# Side-chain substitutions in an antibody against a DUF302 protein

The target was a DUF302 domain-containing protein from Polyangiaceae, possibly one domain of a longer chain. Its site centred on a group of strands presenting both hydrophobic and charged side chains, bordered by loops and helices.

Target sequence: MKEHNRLRIERLTARYARRIEETRPTAEAEFLREFDALRERVLRPQMEEFAGELRKAGHAPRLVFDEGHGRPSIELALGLREATATRNVVGFCVIRWTGYPLQVLAYLEVNPTPFDLDRFARPADVSPERVEQLLVEAIEQILVCNAP

Starting antibody Fv: VH: QVQLVQSGAEVKKPGSSVKVSCKASGGTFSNYAIGWVRQAPGQGLEWVGSVVPISGTANYARKFQGRVTITADKSSNIAYMELTSLRFEDTAVYYCARGLPNPDEDYQDIDLSPLEVWGQGTTVTVSS VL: QSALTQPPSASGSPGQSVTISCTGTYNSKAFGDFVSWYQQHAGKVPKLMIFEVSKRPSGVPDRFSGSKSGNTASLTVSGLQAEDEADYYCSSISLAHPYIVFGGGTKLTVL

In silico complex, binder last:
């Protein structure tokens, strides 16, 4: 084998291996780790607190992770008493929209309408105060839409 | 420059299925989302669903979930929309449309780009 | 399913400006960043006029402009011409359950 062909194959093979190992950019991996931290330190504890209040009122709330999008997420499914076969959730997920940077999306879904509540450029932009406000607003909206 | 040419009009009975094709000529689907939008007689525009041809990922409006399948064959530049269990209210013109270009050839996720290039429409009539 | 509310009609005389509104049913901070506007003449296919609130595709005259404030987006057609008579649809997106939503449309009449 001629030397220049060996070098060419070495460069092509290295490029191929990097593409296989790099399913995501380094900045993307950092974003996802930051979201995981946000989820465990802020989102999950606050959602569990609201779930406790919903249980006291006789509902069957659940926390659901990584639901339906193939992306990191956490949802509080309200599990409303006397509501059936309807999706009543408030959640946070990572979105990757082509041509745009990664974002955190806060959303609700009620009967069966989804709504985007807020978008955040970084997980660090999601404050505990904003999370409480979003959860209250979404739960109120869901309860109003499901009122007998 | 690019044109989207759809298959011809269809007359179907309730409970049957329809499959509409959409072919790009003078261009490609490879870096674009393909959306399907319908318009019932005298009514407005209604999104049915979209597909990202690179990944094959499709997203559907909830009212069509379970009845619609949207696919794309990027090698032939043909997209398809199949709607099953047809009802009278499915009578509409069905448009395919190609979104604004995406400069990232490796994208695989959501693409809800604005719909720039529209096909001529395919009239689907559901009658007994 | 998410409702975008448009007035059913609007009108103006040649040379005037007309503004068409598009209001989201649920007020949220995420509304309106991805609002688009489509023009549809009778019997014709829709045409993209505005995207991302205020951007014009190539070939759309600058007398078509878009803006937003709060949960209301607006399309303004200045220097109104007879050929501007058409139906106008706003659209937006939801990224939670990825989908595109359209407003009910506004019939613009040039008097």
């Amino acid at each position: 084998m001629k030397e220049h062909n060996r070098l060419r194959i070495e460069r092509l093979t290295a490029r191929y291996a990097r593409r296989i190992e790099e399913t995501r950019p380094t900045a993307e991996a950092e974003f996802l780790r930051e979201f995981d931290a946000l989820r465990e330190r802020v989102l999950r504890p606050q959602m569990e607190e609201f779930a406790g209040e919903l249980r006291k009122a006789g509902h069957a709330p659940r926390l659901v992770f990584d639901e339906g999008h193939g992306r990191p997420s956490i949802e509080l499914a309200l599990g409303l008493r006397e509501a059936t076969a309807t999706r009543n959730v408030v959640g946070f997920c990572v979105i990757r929209w082509t041509g745009y940077p990664l974002q955190v999306l806060a959303y609700l879904e009620v009967n069966p309408t989804p709504f985007d509540l807020d978008r955040f450029a970084r997980p660090a932009d999601v404050s505990p105060e904003r999370v409480e406000q979003l959860l209250v607003e979404a739960i109120e909206q869901i309860l109003v839409c499901n009122a007998p | 420059q690019v044109q989207l040419v759809q298959s011809g009009a269809e007359v179907k009975k309730p409970g049957s299925s329809v499959k509409v094709s959409c072919k790009a000529s003078g261009g490609t689907f490879s870096n674009y989302a393909i959306g399907w939008v319908r318009q019932a007689p005298g009514q407005g525009l209604e999104w049915v669903g979209s597909v990202v041809p690179i990944s094959g990922t499709a997203n559907y409006a909830r009212k069509f979930q379970g009845r619609v399948t949207i696919t794309a064959d990027k090698s032939s530049n043909i997209a398809y929309m199949e709607l099953t269990s047809l009802r009278f209210e499915d009578t509409a013109v069905y448009y395919c449309a190609r979104g604004l270009p995406n400069p990232d050839e490796d994208y695989q996720d959501i693409d809800l780009s604005p719909l720039e290039v529209w096909g001529q429409g395919t009239t689907v009539t559901v009658s007994s | 399913q998410s409702a975008l509310t448009q007035p059913p009609s609007a009108s103006g005389s040649p040379g005037q400006s007309v503004t068409i509104s598009c209001t989201g049913t649920y007020n949220s901070k995420a509304f309106g960043d991805f609002v688009s506007w489509y023009q549809q003449h009778a019997g014709k296919v829709p045409k993209l006029m505005i995207f991302e609130v205020s951007k014009r595709p190539s070939g759309v005259p600058d007398r078509f402009s878009g803006s937003k404030s709060g949960n209301t987006a607006s399309l303004t057609v200045s220097g109104l011409q007879a050929e501007d008579e058409a139906d106008y649809y706003c659209s937006s997106i939801s990224l939670a359950h990825p989908y595109i939503v359209f407003g009910g449309g506004t019939k613009l009449t040039v008097l």

All structures and changes in binding described here came from computation, with nothing measured experimentally. Numbering runs sequentially along each chain. Antibody residues are marked heavy or light, and unmarked residues belong to the target.

Initially, CDR-L1 and CDR-L3 lay along the strand from P114 to R119 and reached W97, while CDR-H3 met W97 and T98. Each step modified the best design so far, called the parent.

## Heavy Y107→I + light S94→F

Heavy Y107, in CDR-H3, rested against T98, and light S94, in CDR-L3, hydrogen-bonded to D116. The variant ranked better than the starting design, and both substitutions were kept.

Light F94 lay against F115 and D116, whereas heavy I107 found no steady partner. CDR-H3 also lost a hydrogen bond to T98 and a salt bridge to R19. The added aromatic packing plausibly outweighed these losses, although neither substitution was tested alone.

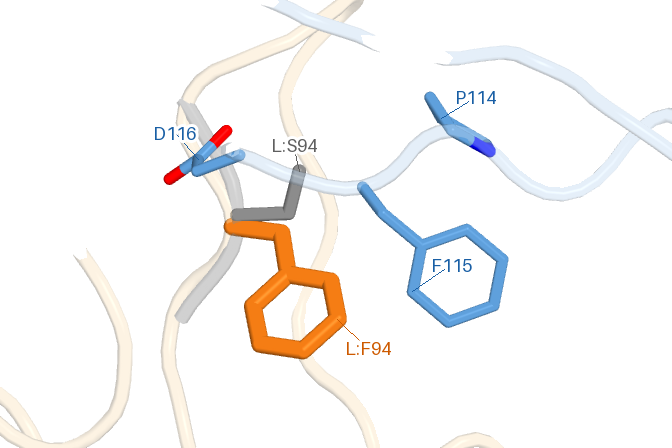
Light S94→F beside P114, F115 and D116, with the old side chain in gray, the new one in orange and target residues in blue. These views use one predicted model apiece and draw its polar contacts as dashes; the description keeps to bonds found in a majority of the models.

## Light L95→A + light H97→K

In CDR-L3, light L95 sat against I95 and W97, its backbone hydrogen-bonded to D116. Light H97 hydrogen-bonded to R87 and E109 and touched P114. This pair scored below the parent and was dropped.

Alanine retained the leucine's partners and added a backbone bond to R71, but offered less hydrophobic surface. Lysine lost the histidine's bonds and brought positive charge near R87. Either effect could have been responsible.

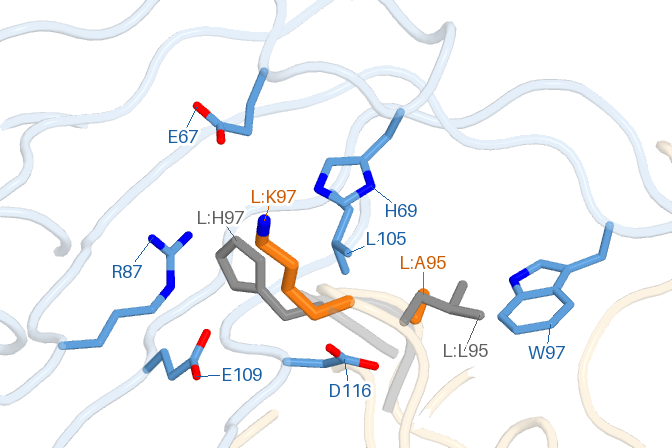
Light L95→A + light H97→K near R87, W97, E109 and D116, with the parent laid onto the new pose.

## Heavy N102→E + light F94→D

Heavy N102, in CDR-H3, only grazed T98, while light F94 covered F115 and D116. The resulting design ranked far worse, leaving the parent in place.

No reliable binding pose was predicted, so new contacts could not be assigned. Replacing an aromatic ring with a carboxylate beside the acidic D116 was a likely liability, though the glutamate may have contributed.

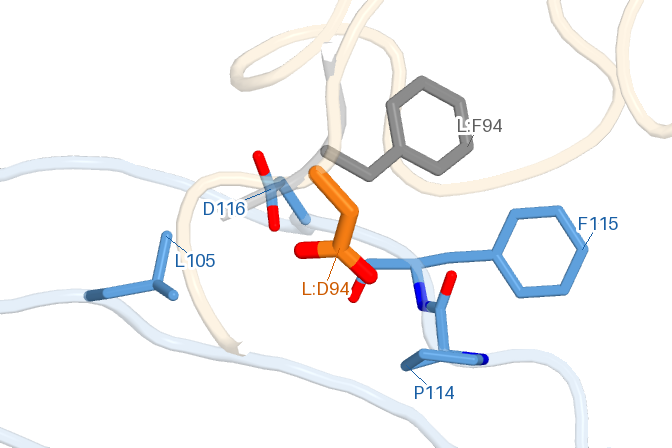
Light F94→D near P114, F115 and D116, with the variant laid onto the parent's pose.

## Light E52→M + light L95→D

Light E52, in CDR-L2, had no stable contact with the target, whereas light L95 occupied the hydrophobic surface of I95 and W97. The variant scored far below the parent and was discarded.

Its placement on the target was too uncertain to interpret. Aspartate was the more probable cause, since burying a charge against those side chains, close to D116, should be costly.

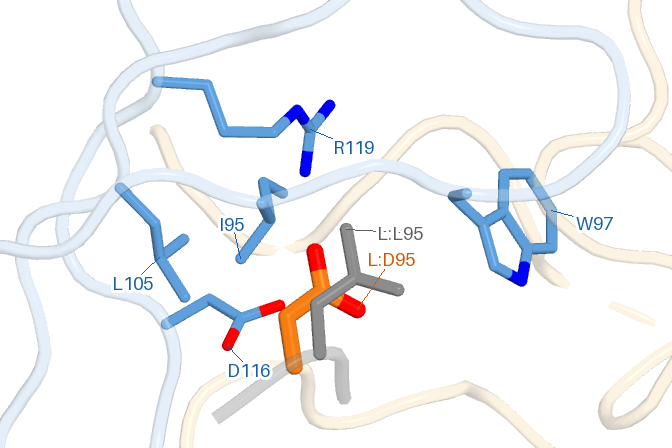
Light L95→D near I95, W97 and D116, with the variant laid onto the parent's pose.

## Light Y26→T + light A96→M

Light Y26, in CDR-L1, leaned on F115 and Q141. Light A96, in CDR-L3, touched Y107 and made a backbone hydrogen bond to D116. Together the substitutions ranked far worse and were not retained.

Threonine kept only F115, while methionine reached R71 and L105 in addition to Y107. The pose shifted, and light A30 lost its backbone bond to R119. The smaller threonine may have removed support, or the larger methionine may have displaced the loop.

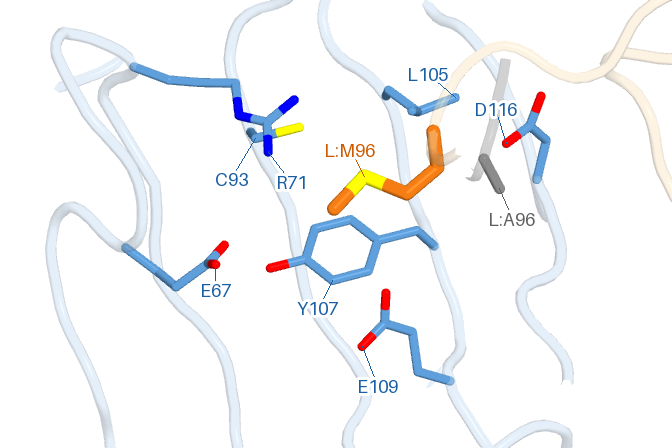
Light A96→M among R71, L105, Y107 and D116, with the parent laid onto the new pose.

## Heavy D104→Q + heavy D111→N + light H97→F

Both CDR-H3 aspartates merely brushed T98, and light H97 still hydrogen-bonded to R87 and E109. Scoring above the parent, this combination replaced it.

Light F97 gave up those bonds and settled against Y107 and E109. Heavy Q104 made firmer contact with T98, and heavy N111 had no steady partner. Aromatic packing may have suited this spot better than polar bonding, but removing two negative charges could also have helped.

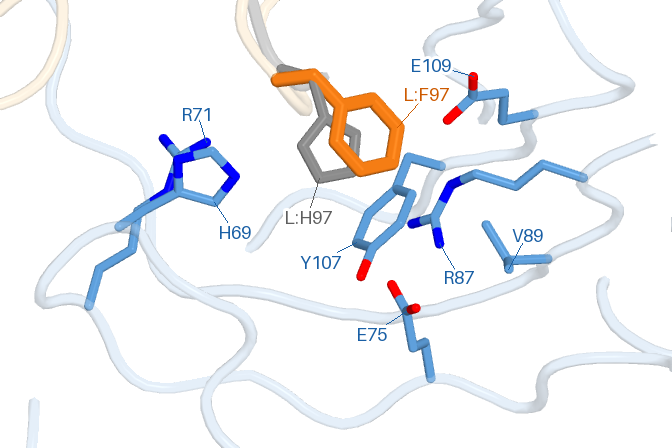
Light H97→F surrounded by R71, R87, Y107 and E109.

## Light S28→W + light I93→M

Light S28, in CDR-L1, hydrogen-bonded to the D116 backbone and touched L117. Light I93, in CDR-L3, lay on W97. The parent was kept, as the variant ranked far worse.

Methionine still met W97. Tryptophan spread over F115, L117 and E137 but lacked the serine's hydrogen bond, and light Y26 lost contact with L108. A bulky ring thus seemed a poor exchange for a small polar anchor, although methionine's share remained unknown.

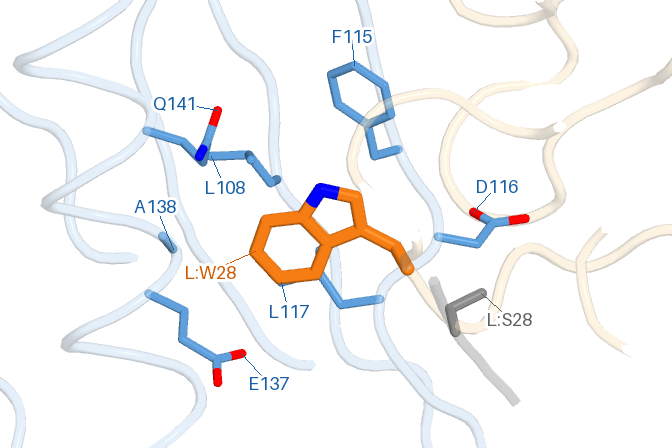
Light S28→W near F115, D116, L117 and E137, with the parent laid onto the new pose.

## Light K29→Y + light Y99→Q

Light K29, in CDR-L1, paired backbone to backbone with L117, touched D118 and lay near the like-charged R130. Light Y99, in CDR-L3, hydrogen-bonded to E109 and rested on P114. The variant ranked about level with the parent and was not adopted.

In a shifted pose, tyrosine met D116 and glutamine kept only P114, while light A30 lost packing against D116 and D118. Relief of repulsion from R130 may have offset the lost interactions.

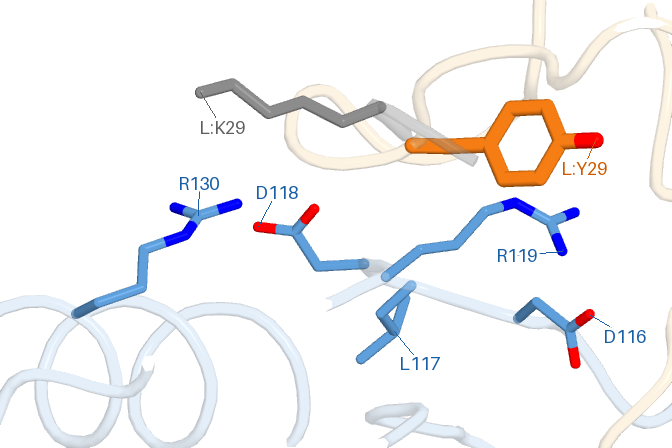
Light K29→Y beside D116, L117, D118 and R130.

## Heavy N102→S + heavy D109→F

Within CDR-H3, heavy N102 now lay against T98, and heavy D109 formed a salt bridge with R96. Their replacement scored below the parent and was set aside.

Phenylalanine reached W97, and the pose shifted so that the loop met H4 and R11, the latter only faintly through the serine. Heavy I110 and light F34 both left W97. The new contacts apparently did not compensate for this disruption and the missing salt bridge.

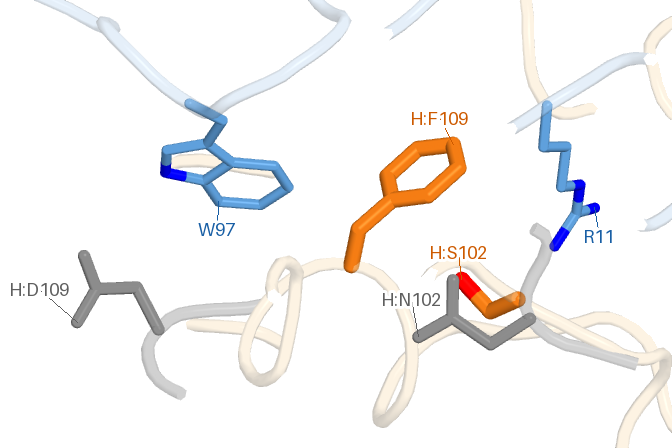
Heavy N102→S + heavy D109→F with R11 and W97, the parent laid onto the new pose.

## Light A30→L + light D33→E

In CDR-L1, light A30 touched D116, L117 and D118 and bonded to R119 through its backbone. Light D33 formed a salt bridge with R119. This design ranked better and became the parent.

Leucine extended the packing to R119 in place of the backbone bond, and glutamate preserved the salt bridge. As the pose shifted, light K29 traded its backbone bond with L117 for a salt bridge to D118. Fuller coverage of the strand and the added charge pair probably explained the gain.

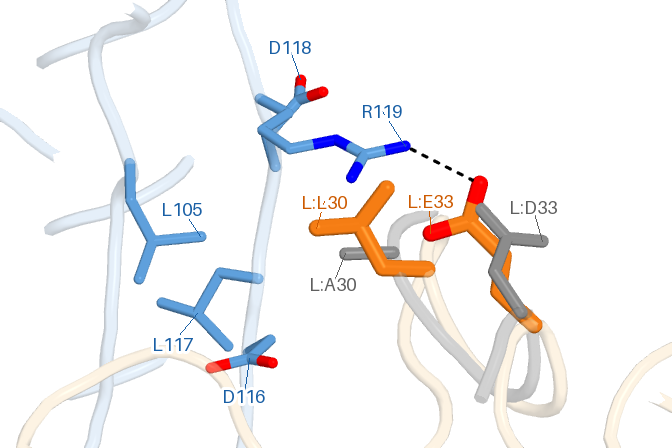
Light A30→L + light D33→E alongside D116, L117, D118 and R119.

## Heavy D109→E + heavy I110→Y + light V35→I

Heavy D109 was paired with R96, and its CDR-H3 neighbour heavy I110 skimmed R71 and W97. Light V35, in CDR-L1, made no steady target contact. The variant scored above the parent, and all three substitutions were carried forward.

Glutamate maintained the salt bridge, tyrosine only grazed T98, and isoleucine still had no steady partner. These contacts did not explain the improvement.

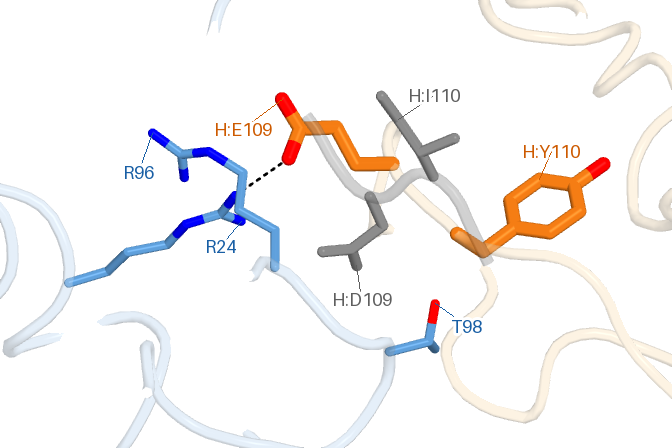
Heavy D109→E + heavy I110→Y near R96 and T98, with the parent laid onto the new pose.

## Light Y26→W + light L95→M + light F97→S

Light Y26 contacted L108, F115, L117 and Q141. Light L95 nestled among I95, W97, D116 and R119, and light F97 met E67, Y107 and E109. A worse ranking followed, so the parent stood.

Tryptophan lost L108, methionine retained most of the leucine's contacts, and serine scarcely reached R71 and E109. The salt bridge from heavy E109 to R96 also disappeared. Losing the ring against Y107 was one plausible cause among several.

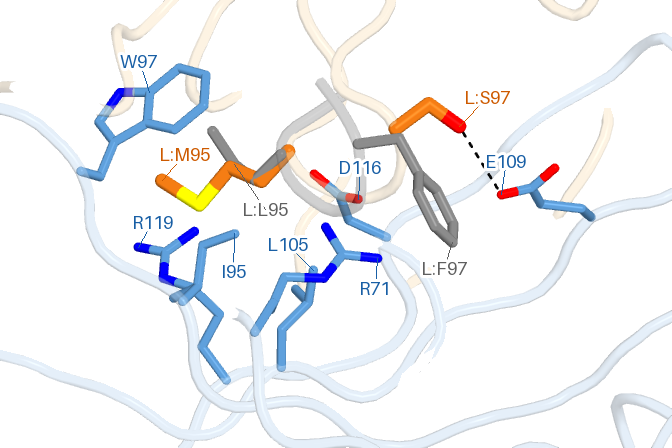
Light L95→M + light F97→S near I95, W97, E109 and R119.

## Light F34→L + light F94→P

Light F34, in CDR-L1, rested on W97, and light F94 spanned P114, F115 and D116. The pair scored far below the parent and was rejected.

Leucine still touched W97, but proline reached only P114. Although CDR-H3 gained contacts, it lost its salt bridge to R96, and light L95 and light P98 parted from I95 and W97 respectively. Besides removing aromatic surface, proline may have distorted CDR-L3 by restricting its backbone.

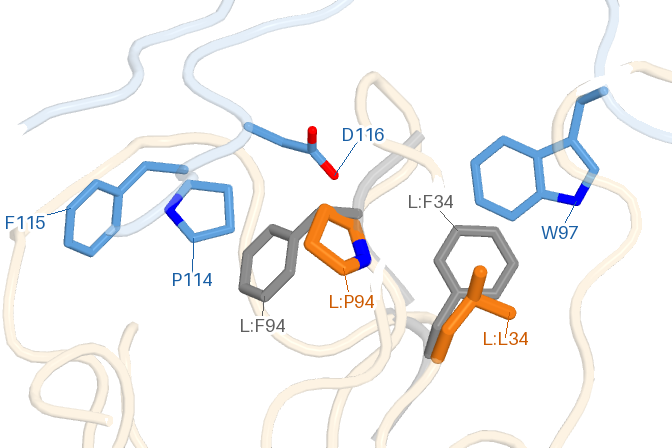
Light F34→L + light F94→P beside W97, P114, F115 and D116.

## Light K29→R + light L95→S + light Y99→G

Light K29 held its salt bridge with D118, light L95 covered I95 and W97, and light Y99 lay against E109 and P114. This variant ranked worse than the parent, which was retained.

Arginine preserved the salt bridge. Serine added hydrogen bonds to D116 and R119 but lost I95, and glycine made no steady contact. Neighbouring light-chain residues also withdrew from W97 and P114, suggesting that the new polar bonds could not replace the lost packing.

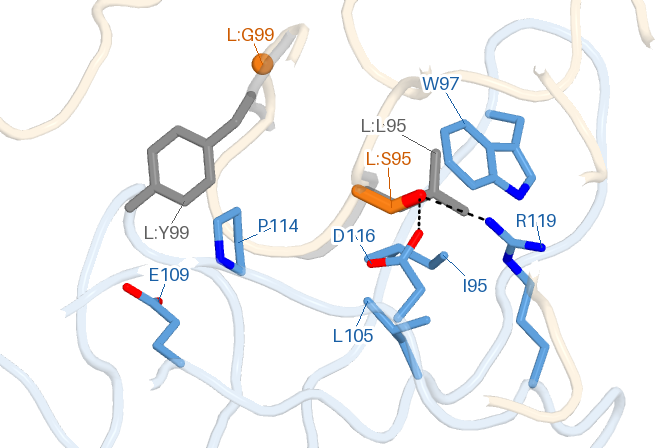
Light L95→S + light Y99→G near I95, W97, P114, D116 and R119.

## What the predictions favored

The best design emerged from the step heavy D109→E + heavy I110→Y + light V35→I. It also carried heavy D104→Q + Y107→I + D111→N and light A30→L + D33→E + S94→F + H97→F. It ranked far better than the start, with a confidently predicted interface.

Final sequence: VH: QVQLVQSGAEVKKPGSSVKVSCKASGGTFSNYAIGWVRQAPGQGLEWVGSVVPISGTANYARKFQGRVTITADKSSNIAYMELTSLRFEDTAVYYCARGLPNPQEDIQEYNLSPLEVWGQGTTVTVSS VL: QSALTQPPSASGSPGQSVTISCTGTYNSKLFGEFISWYQQHAGKVPKLMIFEVSKRPSGVPDRFSGSKSGNTASLTVSGLQAEDEADYYCSSIFLAFPYIVFGGGTKLTVL

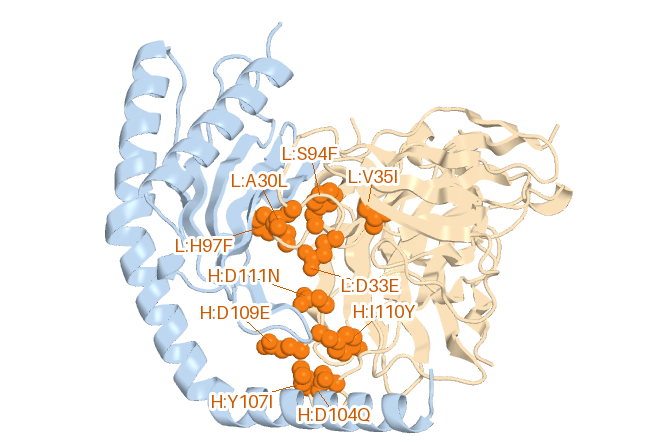
The final complex, with the target in pale blue, the antibody in pale orange and side chains that differ from the start as orange spheres.

Because substitutions were always combined, individual preferences remained inferences. The light chain carried most of the interface. In CDR-L3, the predictions favored phenylalanine at light 94 against F115, leucine at light 95 over I95 and W97, alanine at light 96, and phenylalanine at light 97 against Y107. In CDR-L1, they favored tyrosine at light 26, a small hydrogen-bonding side chain at light 28 and leucine at light 30. Around this core they favored complementary charges: acids at light 33 and heavy 109 for R119 and R96, with lysine at light 29 pairing with D118, though perhaps dispensably.

They disfavored designs with aspartate at light 94 or 95, proline at light 94, lysine facing R87, or added bulk at light 28 or 96. Every design that replaced light L95 ranked worse, even when it gained hydrogen bonds.